# Substitutions in a minibinder against CdiI

Target, CdiI: MKELFEVIFEGVNTSRLFFLLKEIESKSDRIFDFNFSEDFFSSNVNVFSELLIDSFLGFNGDLYFGVSMEGFSVKDGLKLPVVLLRVLKYEGGVDVGLCFYMNDFNSAGKVMLEFQKYMNGISADFGFENFYGGLEPASDQETRFFTNNRLGPLL

Starting binder: MKEEIRAFEEKVKNYPYEDLLSGEASRRVRRKLLEMGEAFIERILKKYDLTEEEEKELEEAERQIVDHVVFKALLVYRIKRKRREKEQ

Nothing here is measured in a lab: every structure and every effect is a computed prediction.

## The middle of helix 3

The first mutant makes the substitutions D67L/L75A in the starting binder, which serves as the initial template. Binder D67 only grazes target Y101, while L75 rests on target Y64 and L88. The mutant's predicted affinity stays about level with the template's. L67 packs against target L84 and Y101, and the short A75 keeps Y64 but loses L88. A gain at one site may offset a loss at the other, though neither substitution is tested alone. Neither is kept.

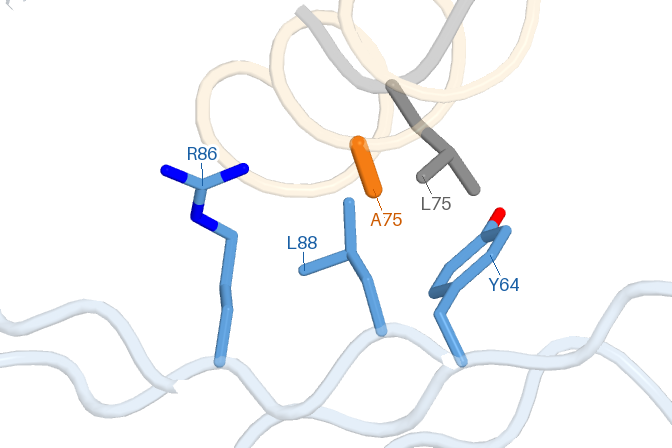
L75A beside target Y64, R86 and L88, with the old side chain in gray, the new one in orange and target residues in blue. Each close-up shows one of several predicted models, with close polar atoms joined by dashes; the text counts only contacts that most of the models share.

H68R replaces a binder histidine that makes only glancing contact with target N35. Carrying H68R, the binder is predicted to interact with the target more strongly than the template does. The arginine is just as marginal against N35, and although binder R27 picks up packing with target P137, the local contacts do not explain the gain. This mutant becomes the template.

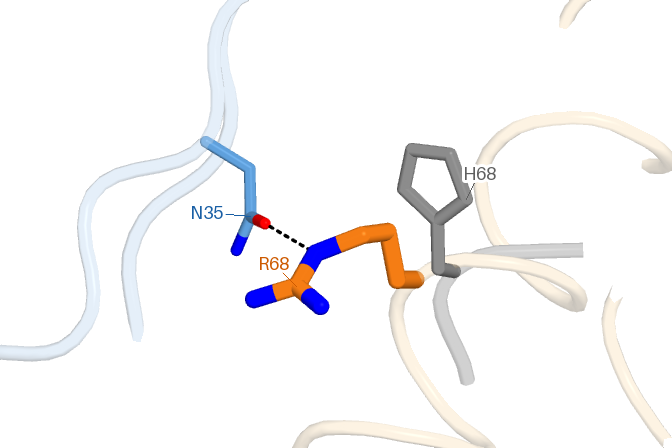
H68R beside target N35.

## Helix 3 toward its C-terminus

R83Y/K86Y changes two basic binder residues, which form salt bridges with target D62 and E91 respectively. The mutant's engagement with the target is predicted to fade. Neither tyrosine finds a lasting contact, binder Q64 comes off target D33, and binder R78 loses its packing with target I8 and L88. These acidic loops probably suit positive partners better than aromatic rings, but the cost cannot be assigned to either substitution. Both are dropped.

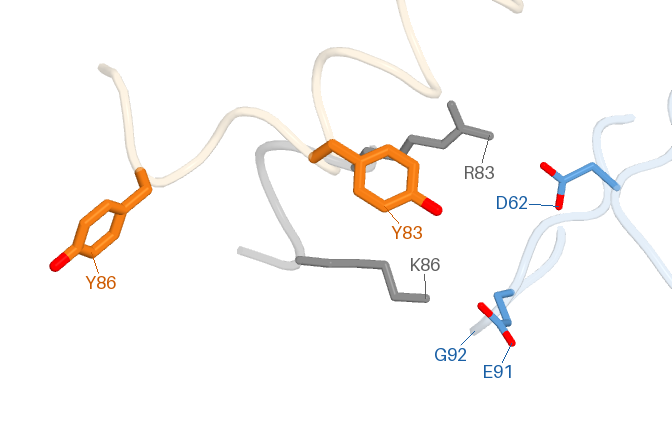
R83Y/K86Y with target D62, E91 and G92.

Y77V shortens a binder residue that lies against target P137 and hydrogen bonds to target D140. In the model, Y77V appears to leave the binder worse at binding the target. The mutant cannot be placed reliably, so its contacts are unknown. Valine lacks both a ring to cover the proline and a hydroxyl for the aspartate, which plausibly accounts for the loss. Y77 stays.

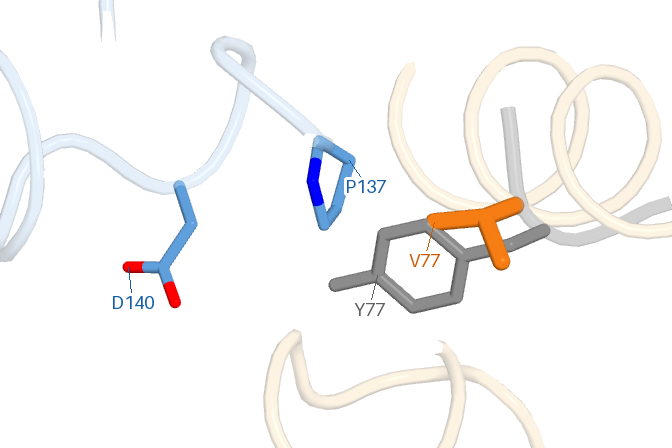
Y77V with target P137 and D140.

K72V alters a binder lysine that just brushes target Y64. With K72V, the binder's predicted hold on the target loosens. No dependable bound arrangement emerges, and so faint an original contact does little to explain why. One possibility is that β-branched valine, a poor helix former, unsettles helix 3. The template keeps K72.

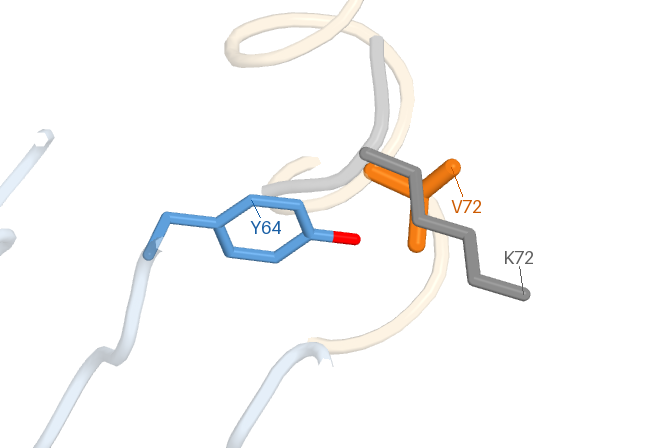
K72V beside target Y64.

R78M removes a binder arginine that packs against target I8, L88 and D95, forms a salt bridge with D95 and hydrogen bonds to S139. The binder bearing R78M is expected to engage the target less tightly than the template does. Its position on the target is too uncertain to read contacts from. Methionine keeps a long chain but has no strongly polar tip, which suggests that polar contacts matter here. The substitution is set aside.

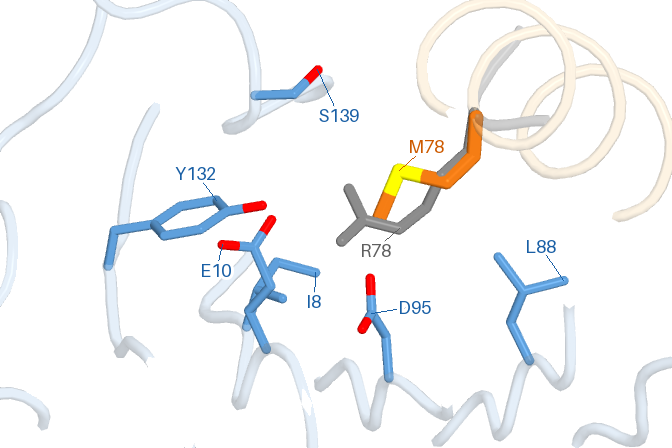
R78M among target I8, E10, L88, D95 and S139.

K86R exchanges the binder lysine paired with target E91 for another positive residue. The mutant's computed affinity remains roughly that of the template. R86 hardly reaches E91, so a steady salt bridge at this position seems dispensable, at least while the charge remains. The template is unchanged.

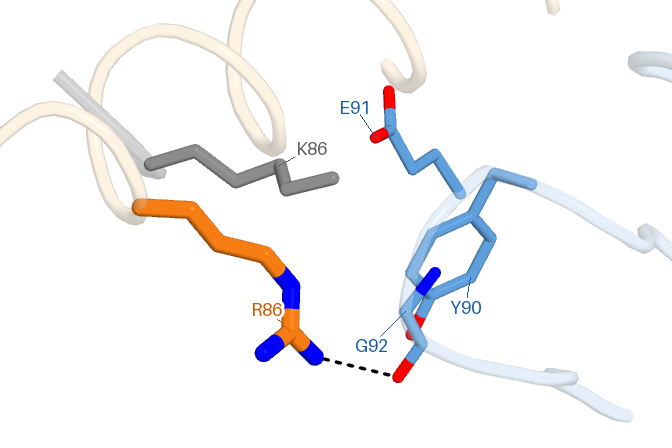
K86R with target Y90, E91 and G92.

## The face opposite target D33, N35 and Y64

Q64S trims a binder glutamine that leans on target D33. Carrying Q64S, the binder forms a modelled interaction about as strong as the template's. S64 hydrogen bonds to D33, while the salt bridge between binder K86 and target E91 disappears. A small polar side chain apparently serves this loop about as well as a longer one. Q64 is retained.

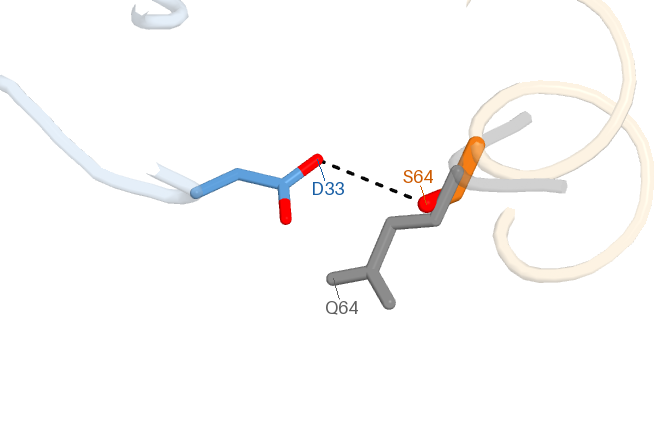
Q64S beside target D33.

L75Y puts an aromatic ring in place of the binder leucine that sits on target Y64 and L88. The mutant's predicted engagement with the target intensifies. Y75 keeps both contacts and extends to target L63, so the larger ring probably covers this hydrophobic strand surface more fully. The tolerance of alanine in D67L/L75A is hard to compare, since L67 may have compensated there. L75Y joins H68R in the template.

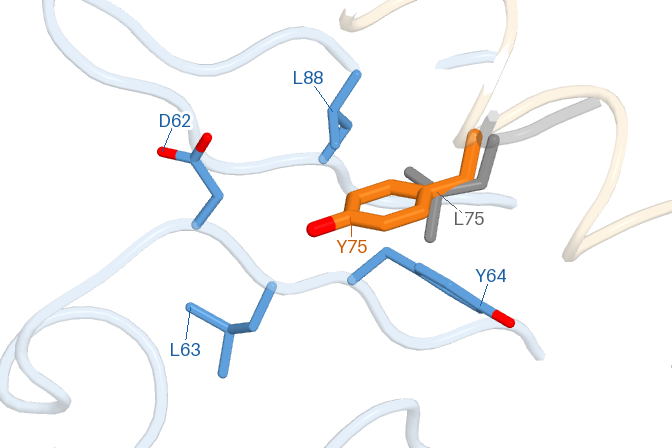
L75Y with target D62, L63, Y64 and L88.

K72F returns to the binder lysine at the fringe of target Y64. In the model, K72F appears to leave the binder no better or worse at binding. The phenylalanine also only skims Y64, and a hydrogen bond from the backbone of binder G23 to target D140 is lost. The charge at position 72 thus seems unnecessary, and the cost of valine more likely reflects its shape. K72F is not carried forward.

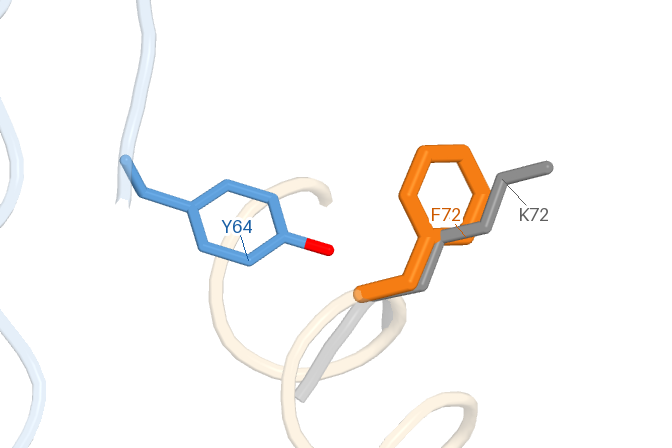
K72F beside target Y64.

F71D places a carboxylate where the binder's phenylalanine nestles against target N35, G66, L84 and R86. With F71D, the binder's computed hold on the target weakens. D71 hydrogen bonds to N35, contacts target Y64 and forms a salt bridge with R86, and binder Y75 gains a hydrogen bond to the target D62 backbone. However, binder S26 loses its hydrogen bond to target E136, and binder R78 loses its packing with target I8 and its salt bridge with D95. The new polar contacts probably fail to repay the loss of nonpolar packing and the cost of stripping water from a charge. The template is left as it is.

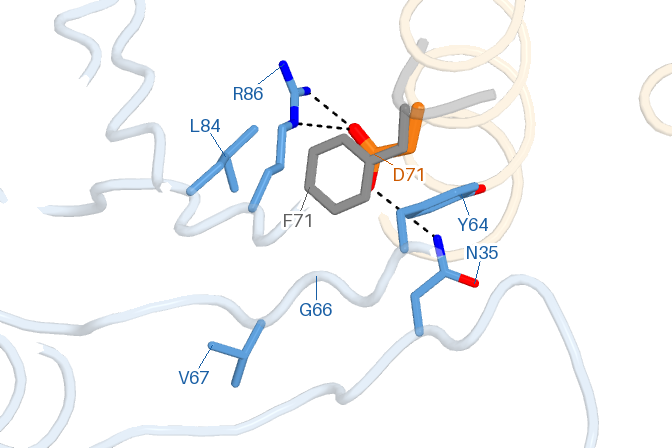
F71D among target N35, Y64, G66, L84 and R86.

## Helix 2 and the loop around target E136

S26Y enlarges a binder serine that hydrogen bonds to target E136. The binder bearing S26Y is predicted to engage the target more tightly than the template does. Y26 still hydrogen bonds to E136 and also lays its ring against E136 and P137, a combination that likely explains the benefit. Helix 3 contacts shift too: binder R63 forms a salt bridge with target D33, the Q64 backbone hydrogen bonds to target N35, and R68 to the backbone of target F36. Binder Q64, L74 and Y75 give up packing with target D33, E136 and L63 respectively. S26Y enters the template.

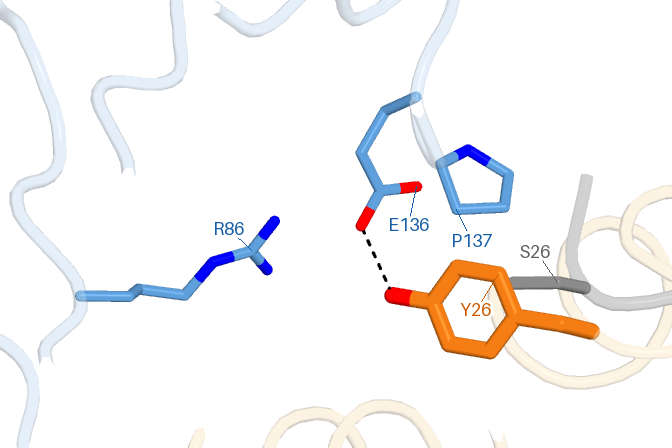
S26Y with target R86, E136 and P137.

## Helix 3 over the target's strands

F71L substitutes a smaller hydrophobic side chain for the binder ring, which in this template touches target Y64, F65, G66 and R86. The mutant's predicted affinity rises above the template's. L71 keeps all of these but G66. Binder L74 and Y75 gain packing with target L88 and K89 respectively, R78 hydrogen bonds to target S139, and binder E60 no longer lies near the like charge of target D33. Taken with F71D, this suggests a nonpolar site where less bulk lets neighboring residues seat better. F71L is kept.

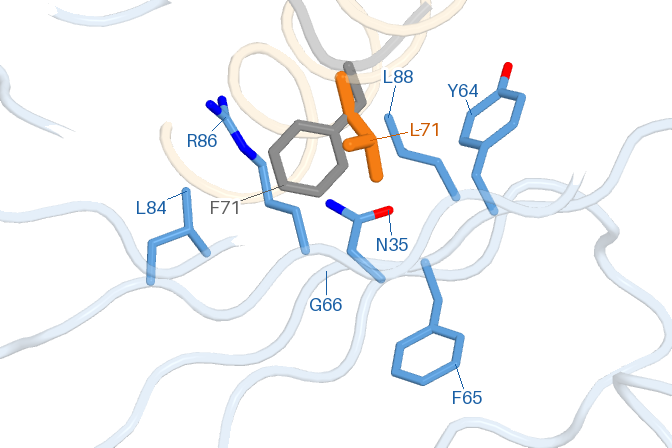
F71L among target Y64, F65, G66, R86 and L88.

L74W introduces a large indole at a binder leucine that contacts target R86 and L88. Carrying L74W, the binder forms an interaction predicted to roughly match the template's. W74 adds target Y64 to those contacts, L71 reaches target G66, and Y77 hydrogen bonds to target S139. Against this, the hydrogen bonds to target N35 and F36 are lost, binder K72 leaves Y64, and binder E60 again approaches target D33. Gains and losses may cancel, and the template stands.

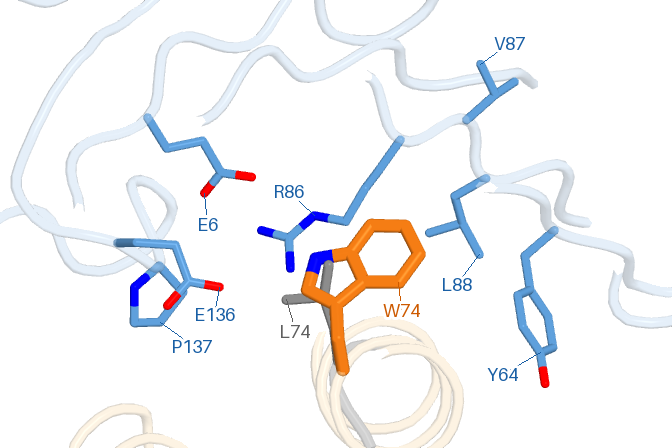
L74W with target Y64, R86, L88, E136 and P137.

L74W/R78E combines that replacement of the leucine on target R86 and L88 with a charge reversal. In the template, binder R78 forms salt bridges with target E10 and D95, rests on L88 and hydrogen bonds to S139. The mutant's engagement with the target is predicted to strengthen. W74 again covers target Y64, R86 and L88, while E78 keeps the S139 hydrogen bond, loses both salt bridges and sits near the like charge of target E6. Among other shifts, binder I79 gains packing with target D62, and R27 loses it with target E136 and P137.

Since L74W alone changes little, R78E appears to supply the gain, at least alongside W74. The contacts do not explain why, although hydrogen bonding to S139 may be what sets arginine and glutamate apart from methionine. Both substitutions are kept.

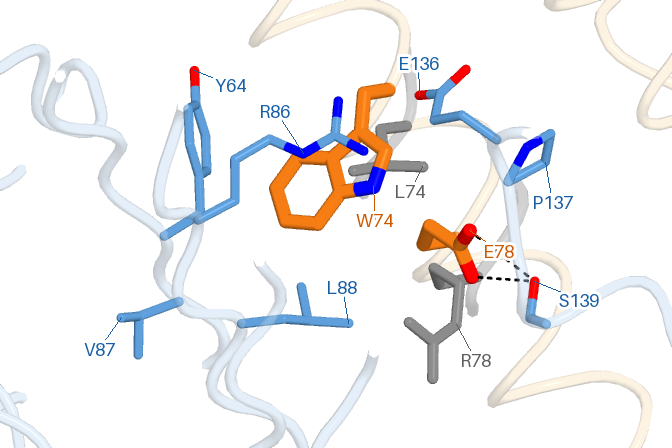
L74W/R78E with target Y64, R86, L88 and S139.

## The interface as a whole

The best design of the series carries S26Y/H68R/F71L/L74W/L75Y/R78E. It is predicted to bind far better than the starting binder, and its interface is modelled with confidence.

Final binder: MKEEIRAFEEKVKNYPYEDLLSGEAYRRVRRKLLEMGEAFIERILKKYDLTEEEEKELEEAERQIVDRVVLKAWYVYEIKRKRREKEQ

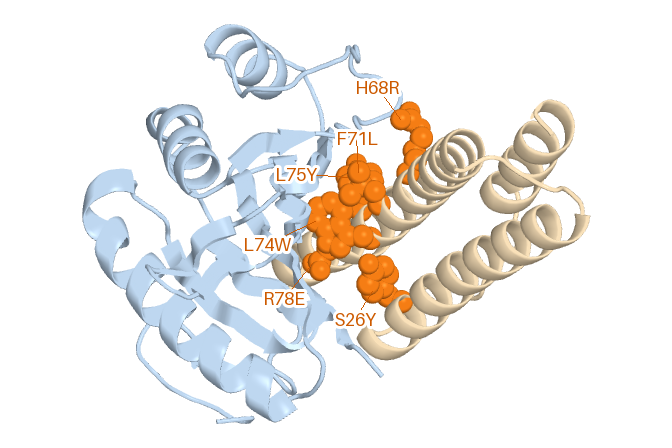
The whole final complex, with the target in pale blue, the binder in pale orange and side chains that differ from the start as orange spheres.

The predictions favor a hydrophobic center on helix 3, set against target Y64, R86 and L88. This means leucine at binder position 71, tyrosine at 75, and leucine or tryptophan at 74. Tyrosines at binder positions 26 and 77 suit the loop around target P137, each packing on the proline while hydrogen bonding to a nearby acidic residue.

Binder position 78 appears to need a polar side chain able to reach target S139, with glutamate preferred in the company of W74. Arginine is favored over histidine at 68, for no clear structural reason. Binder K82, R83 and K86 complement target E10, D95, D62 and E91, although K82 is never varied.

The predictions disfavor aspartate at binder position 71, valine at 72 or 77, methionine at 78, and tyrosines at 83 and 86 together. They consistently reward neither added bulk nor added salt bridges, so each is best judged together with its effect on neighboring contacts.